Interviewer: What surface does the binder cover on this target, a TM2 domain-containing protein from unclassified Alistipes?

Designer: A mostly helical, greasy patch of leucines, isoleucines, valine and tryptophans, with an aspartate on a neighbouring loop. Structures and binding outcomes here are all computed from modelled interfaces, not measured.

Interviewer: The target sequence is: MFLACNADKFEPAALVSIKEQLERMSDDQIVALASVNYTDPTLILVIAILLGWERLFLNDIALGILKILTCYGFGIWWLIDIFTATGRAKQYNYRRFQSTAAMLR

The starting 72-residue minibinder is: SPEEEEAKAIEKEVLAEIFKAAFKVHIAKMFGGLKKAVKKAKKAAKKLKKKAKKSPKAQLYVDLLEFSLNLN

Predicted structure:
């Protein structure tokens, strides 16, 4: 089911909201929400650590480019982004869930 | 399953080593010794490749480490 396959891709508070929303949806709507390709927060973390390019995968293009062009803020911006990467990936996933759910109304 | 648990343990071990290597490389970028740090990290990556054989995710992470080191 949706939650069994995707629980690790969302914050715990978001999982509660998702469960409540899914309880009010048809099977067709749930299939549509499950068809969204949610990003893997661990992979985003690895990309952040190794390349510092994770913002580009989370649709934060302007700041992603600026981070690269400023040489990762002499390492400080890179370090901050590592500690926030998994949270940002989960928040990005929830925005995609909510955007798709809004379209299905 | 025992295979999935082994693969997850390998992933966690590989992630920890990747973080150590990346941190050392980034410190070297700020303070010097980048060529030495990259050489050490490439050596560690070869050892990690052997550990990662049983986990496709760990293999992907090691491949990304090697890719990033070759950019330096």

How do they meet?

Designer: Through the binder's first helix, from Leu15 to His26, and its third, from Lys57 to Leu71. Each variant mutates the best binder so far, called the parent.

Interviewer: Do isoleucine in place of Leu64 and leucine in place of Ser68 make a weaker binder?

Designer: Yes, far weaker by prediction, with no reliable pose. In the parent, Leu64 grazes target Leu43, Val46 and Leu50, and Ser68 rests on Leu50. Adding grease to a greasy patch is apparently not enough.

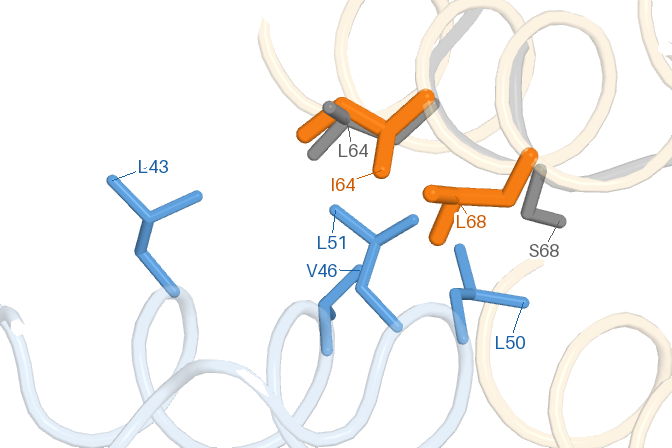
Ile64 and Leu68 overlaid on the parent's pose near target Leu43, Val46, Leu50 and Leu51, with old side chains gray, new ones orange and target residues blue. Each close-up shows one of several predicted models, with close polar atoms joined by dashes; the discussion ignores those that don't recur across predictions.

Interviewer: Do glutamine in place of Phe19, isoleucine in place of His26, histidine in place of Lys57 and methionine in place of Leu60 weaken the interaction?

Designer: Yes, the predicted interaction weakens greatly. The original residues meet target Ile49, Trp78, Asp40 and Leu43, respectively. No dependable pose remains, though polar glutamine seems a poor partner for Ile49.

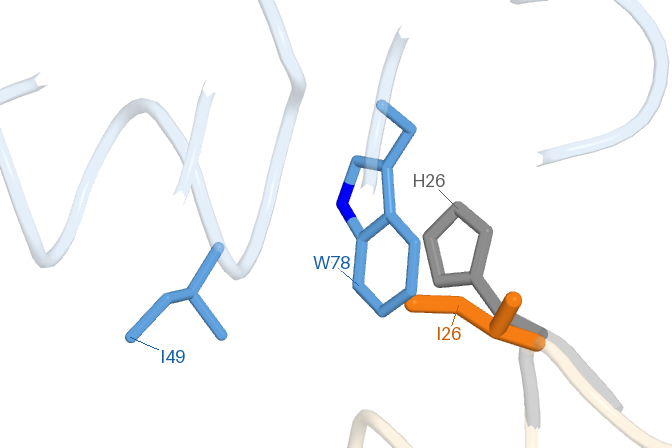
Ile26 overlaid on the parent's pose near target Ile49 and Trp78.

Interviewer: Say we put leucine in place of Ile18, glutamate in place of both Lys57 and Leu60, and alanine in place of Leu71. Gain, loss or no real change?

Designer: A large predicted loss, with placement uncertain. Lys57 forms a salt bridge with target Asp40, which glutamate would probably repel, and alanine offers target Trp53 less surface than Leu71 does.

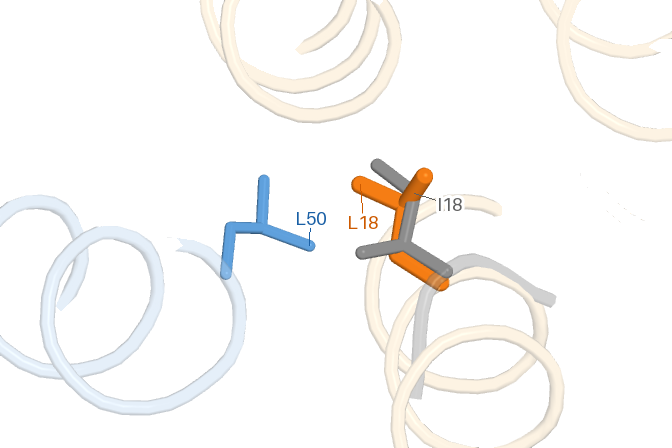
Leu18 near target Leu50.

Interviewer: Is it a weaker binder with isoleucine in place of Phe19 and methionine in place of Leu64?

Designer: Yes, much weaker in the model, which finds no convincing pose. Both positions stay hydrophobic, so shape may matter, perhaps that of the Phe19 ring against target Ile49.

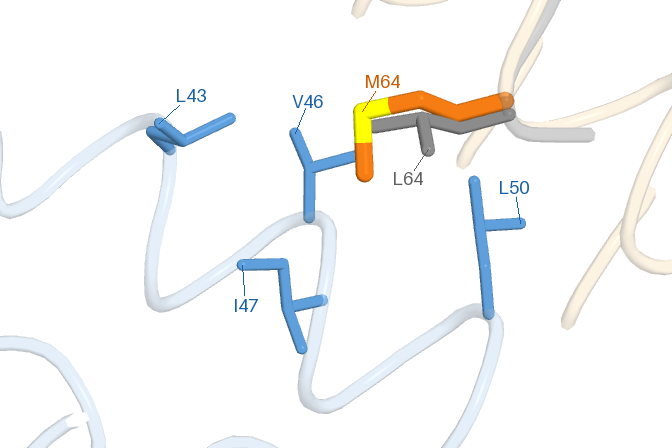
Met64 near target Leu43, Val46, Ile47 and Leu50.

Interviewer: Do isoleucine in place of Leu64 and tryptophan in place of Phe67 loosen the interaction?

Designer: Yes, it is predicted to weaken. Ile64 packs against target Val46 and Leu50, and binder Phe19 picks up target Ile82. But where Phe67 lies against target Leu51 and Trp53, the larger ring only brushes Leu51, and the Lys57 salt bridge goes. Those losses may outweigh the gains.

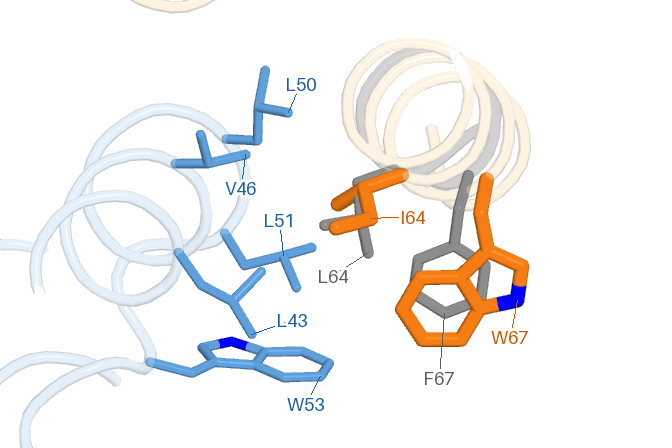
Ile64 and Trp67 near target Leu43, Val46, Leu50, Leu51 and Trp53.

Interviewer: Take arginine in place of His26, phenylalanine in place of Leu65, proline in place of Ser68 and leucine in place of Asn72. Gain or loss?

Designer: A heavy computed loss, without a trustworthy pose. Proline may disrupt the third helix just where Leu65 and Ser68 meet target Leu50. Asn72, in a loop, has no steady contact to lose.

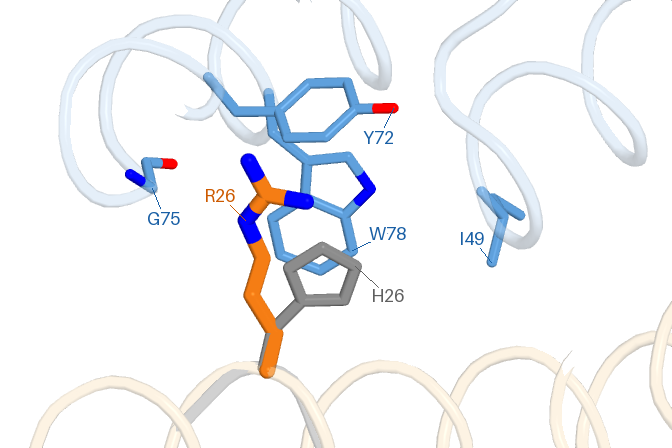
Arg26 overlaid on the parent's pose near target Ile49, Tyr72, Gly75 and Trp78.

Interviewer: Do arginine in place of Leu64 and isoleucine in place of Leu65 make a weaker binder?

Designer: Yes, far weaker as modelled, and no pose is convincing. Both leucines face target Leu50, and burying arginine's charge in such oily surroundings is probably costly.

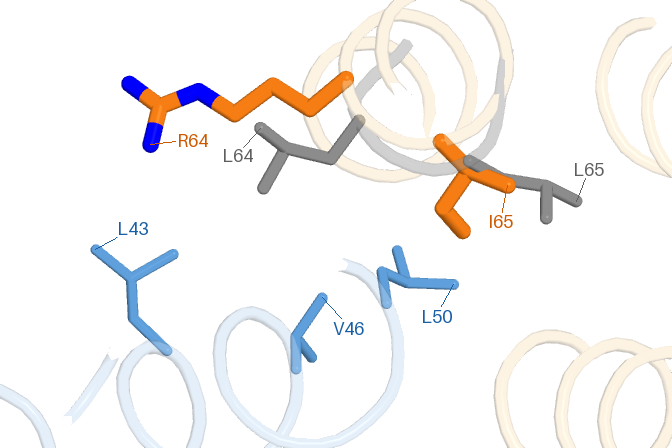
Arg64 and Ile65 overlaid on the parent's pose near target Leu43, Val46 and Leu50.

Interviewer: Does the interaction weaken with arginine in place of both Lys57 and Leu65, asparagine in place of Ser68 and aspartate in place of Leu71?

Designer: Yes, sharply, by prediction, leaving no reliable pose. Position 57 keeps its charge, but the leucines covering target Leu50 and Trp53 become charged, which likely suits neither contact.

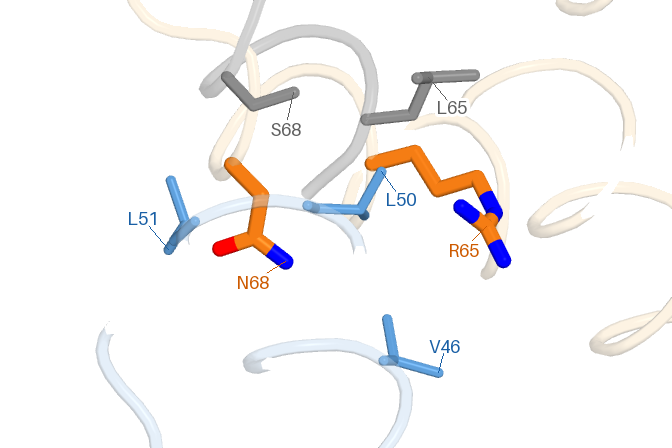
Asn68 and Arg65 overlaid on the parent's pose near target Val46, Leu50 and Leu51.

Interviewer: Say we engineer glutamine in place of Leu60 and valine in place of Leu64. Gain, loss or no real change?

Designer: A predicted gain, making this the new parent. Where Leu64 only skims the surface, Val64 nestles against target Val46, Ile47, Leu50 and Leu51. Gln60 keeps the contact with target Leu43. Binder Tyr61 gains a hydrogen bond to target Asp40, while the Lys57 salt bridge disappears. Compact valine may let the helix seat more closely, though the mutations share the credit.

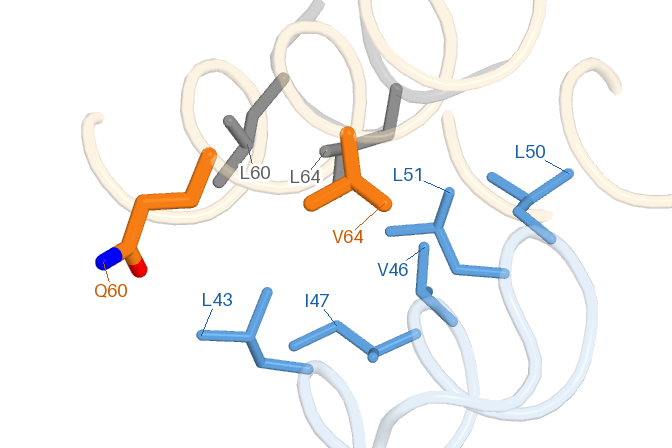
Val64 and Gln60 near target Leu43, Val46, Ile47, Leu50 and Leu51.

Interviewer: Is it a weaker binder with methionine in place of both Leu15 and Tyr61, glycine in place of Gln60 and leucine in place of Ser68?

Designer: Yes, predicted binding is much weaker and the pose unresolved. Tyr61 packs against target Thr42, Leu43 and Val46, and methionine has neither its ring nor its hydroxyl for Asp40. Glycine may also loosen the helix.

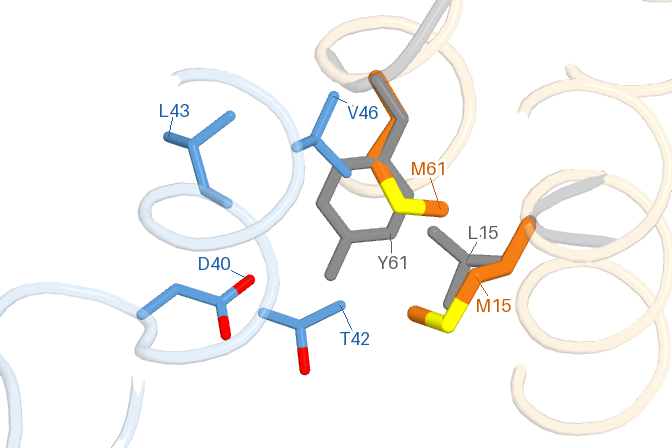
Met61 and Met15 overlaid on the parent's pose near target Asp40, Thr42, Leu43 and Val46.

Interviewer: Do threonine in place of Tyr61 and tyrosine in place of Leu65 weaken the interaction?

Designer: Yes, severely in the model, with no dependable pose. Threonine has a hydroxyl but probably lacks the reach to target Asp40, and tyrosine may crowd Leu65's spot on target Leu50.

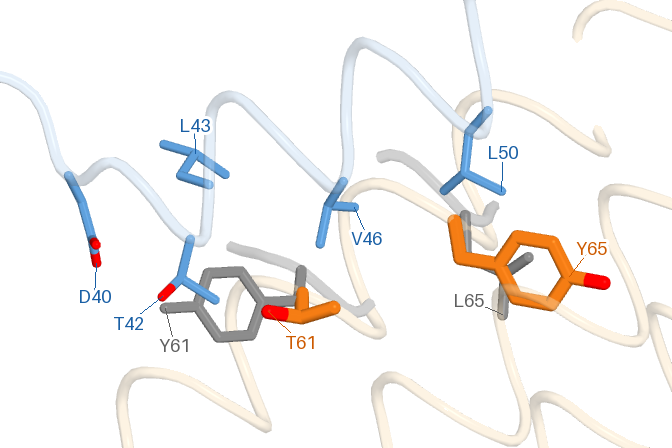
Thr61 and Tyr65 near target Asp40, Thr42, Leu43, Val46 and Leu50.

Interviewer: With glutamate in place of Gln60 and alanine in place of Val64, is there a gain or a loss?

Designer: A large predicted loss, and no settled pose. Alanine may underfill valine's niche, while glutamate brings a charge to target Leu43.

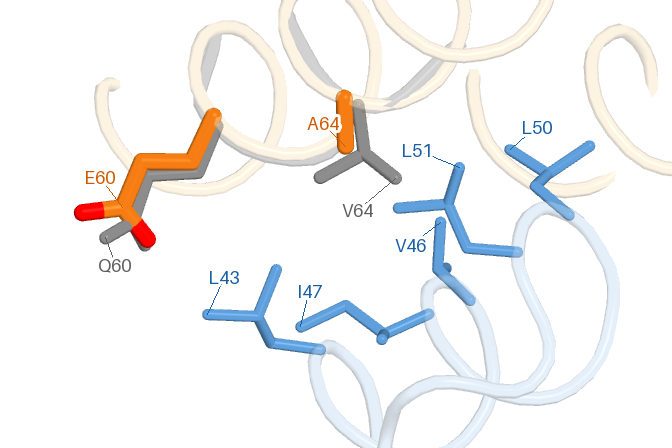
Ala64 and Glu60 overlaid on the parent's pose near target Leu43, Val46, Ile47, Leu50 and Leu51.

Interviewer: Do leucine in place of Gln60, histidine in place of Tyr61, and serine in place of both Val64 and Leu71 make a weaker binder?

Designer: Yes, far weaker as computed, with placement uncertain. Leu60 is a reversion, but the rest plausibly strip hydrophobic cover from target Val46, Leu50 and Trp53.

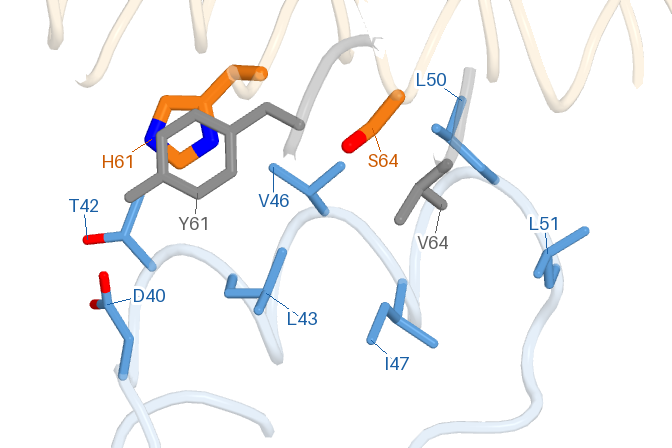
His61 and Ser64 near target Asp40, Thr42, Leu43, Val46, Ile47, Leu50 and Leu51.

Interviewer: Does the interaction weaken with lysine in place of Ile18 and methionine in place of Leu65?

Designer: Yes, the predicted drop is large, and no reliable pose emerges. In this parent Ile18 only brushes target Leu50, while Leu65 packs against it. The contacts don't reveal which mutation is responsible.

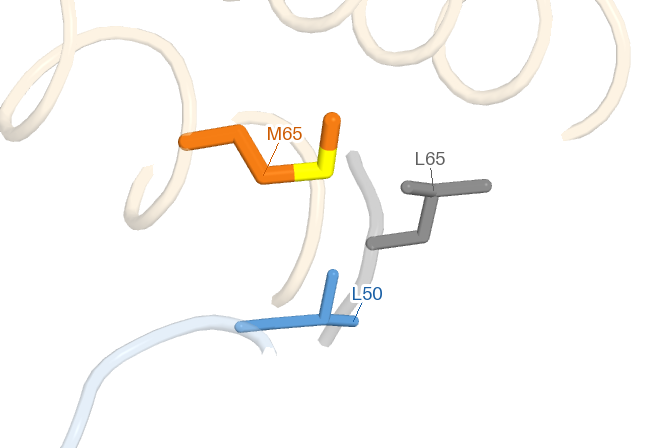
Met65 overlaid on the parent's pose near target Leu50.

Interviewer: Say we put proline in place of Phe19, methionine in place of Gln60, tryptophan in place of Phe67 and arginine in place of Ser68. Gain or loss?

Designer: A steep modelled loss, without a credible pose. Proline removes the ring on target Ile49 and may kink the first helix, while arginine puts a charge where Ser68 now meets target Leu50 and Leu51.

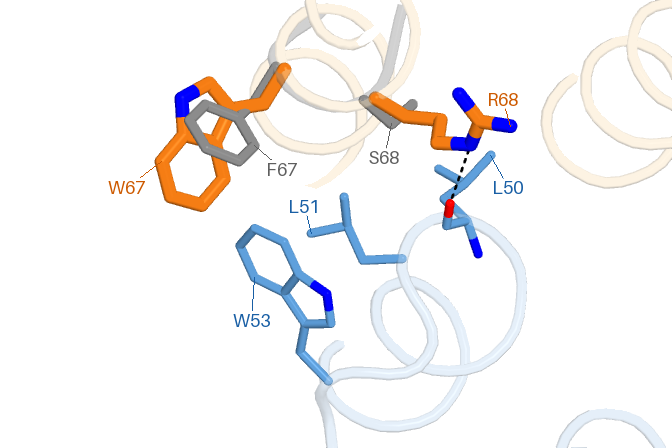
Arg68 and Trp67 near target Leu50, Leu51 and Trp53.

Interviewer: Is it a weaker binder with alanine in place of Glu4, tyrosine in place of His26, phenylalanine in place of Ser68 and methionine in place of Leu71?

Designer: No, a stronger one by prediction, and it becomes the parent. Tyr26 keeps histidine's packing on target Trp78 and adds a hydrogen bond to the backbone of target Ile49, perhaps through its longer reach. Phe68 lies on target Leu50 but gives up Leu51, Met71 stays on target Trp53, and binder Phe19 gains target Val46. Position 4 has no steady contact either way. No mutation can be credited alone.

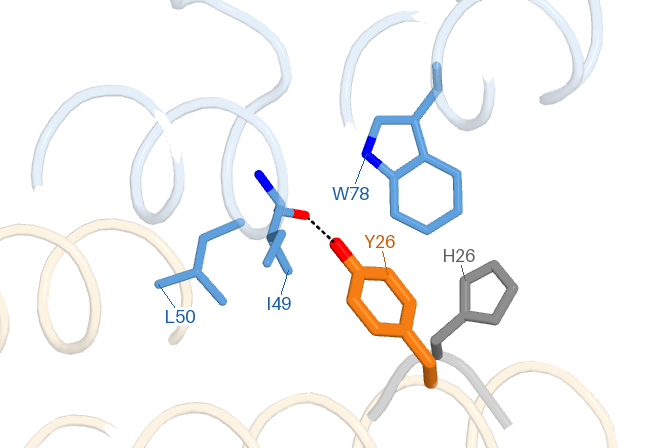
Tyr26 near target Ile49, Leu50 and Trp78.

Interviewer: Do leucine in place of Phe67 and proline in place of Met71 weaken the interaction?

Designer: Yes, it weakens in the prediction. Leu67 keeps target Leu51, but both positions let go of target Trp53, which probably explains the decline.

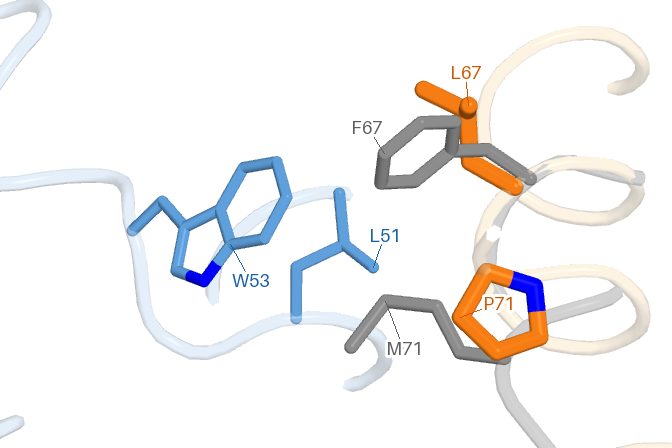
Leu67 and Pro71 near target Leu51 and Trp53.

Interviewer: Take arginine in place of Tyr26, isoleucine in place of Val64, alanine in place of Leu65 and tyrosine in place of Phe67. Gain or loss?

Designer: A large predicted loss, although much contact survives. Arg26 stays on target Trp78 and bonds to the backbone of target Leu50 instead, while Ala65 and Tyr67 keep their predecessors' partners. Binder Ile18 and Phe23 even gain packing. But Ile64 lacks valine's contacts with target Ile47 and Leu51, Phe19 loses target Val46, and Tyr61 loses its bond to target Asp40, suggesting a poorer seating.

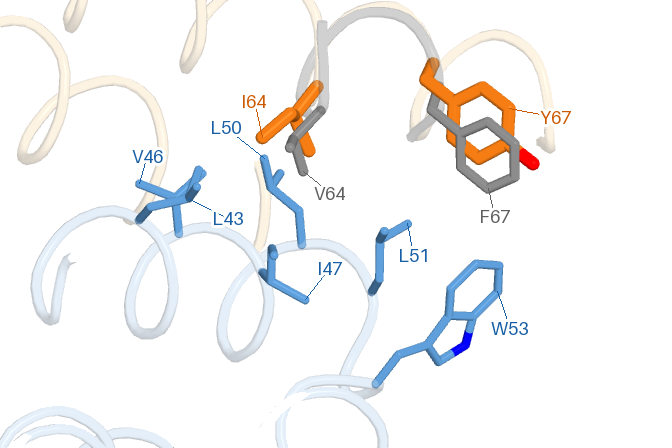
Ile64 and Tyr67 near target Leu43, Val46, Ile47, Leu50, Leu51 and Trp53.

Interviewer: Do methionine in place of Leu15, asparagine in place of Gln60, valine in place of Leu65 and glutamine in place of Met71 make a weaker binder?

Designer: Yes, much weaker by prediction, with no reliable pose. The parent's residues touch target Thr42, Leu43, Leu50 and Trp53, respectively. Shorter side chains at 60 and 65 and a polar one at 71 may erode that packing.

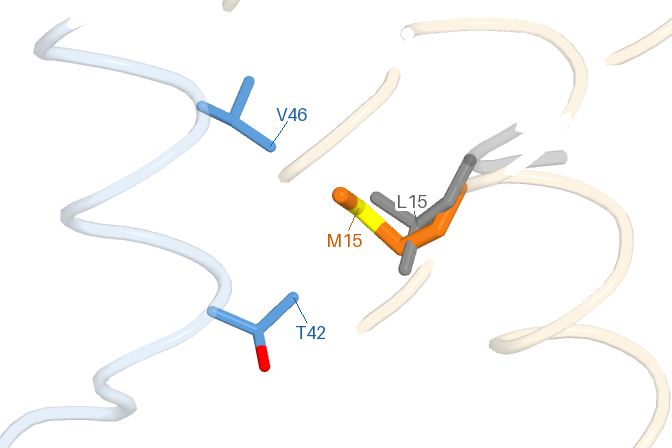
Met15 near target Thr42 and Val46.

Interviewer: Which design comes out best?

Designer: The one carrying Ala4, Tyr26, Gln60, Val64, Phe68 and Met71, predicted to bind far better than the start, with a confidently modelled interface. Its sequence is: SPEAEEAKAIEKEVLAEIFKAAFKVYIAKMFGGLKKAVKKAKKAAKKLKKKAKKSPKAQQYVDVLEFFLNMN

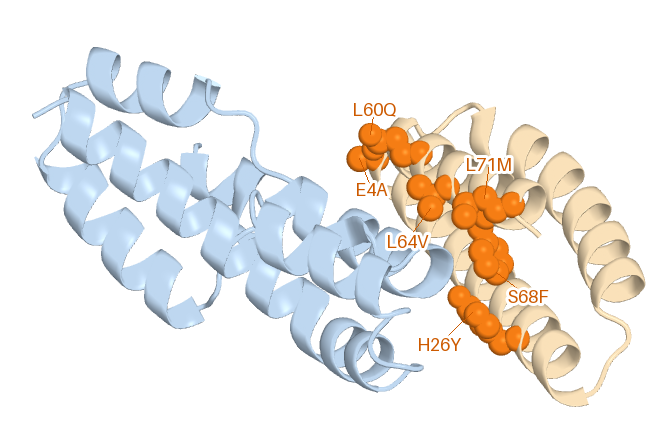
The final complex, with the target pale blue, the binder pale orange and side chains that differ from the start as orange spheres.

Interviewer: What does this target want from a binder?

Designer: The predictions favor closely fitted hydrophobic cover with polar bonds at its edges. In the binder's third helix, that means compact valine at 64 among target Val46, Ile47, Leu50 and Leu51, with Leu65 and Phe68 over Leu50. Phe67 and Met71 cover target Trp53, and uncharged Gln60 lies on target Leu43. In the first helix, Leu15 meets target Thr42 and Phe19 covers target Val46 and Ile49. Tyrosines at 26 and 61 both pack and hydrogen-bond, reaching the target's Ile49 backbone and Asp40, while the Lys57 salt bridge appears dispensable.

The predictions disfavor charges on the greasy patch, prolines in the contacting helices, and uncovering target Trp53. Since every variant combines mutations, these preferences for individual positions remain inferences.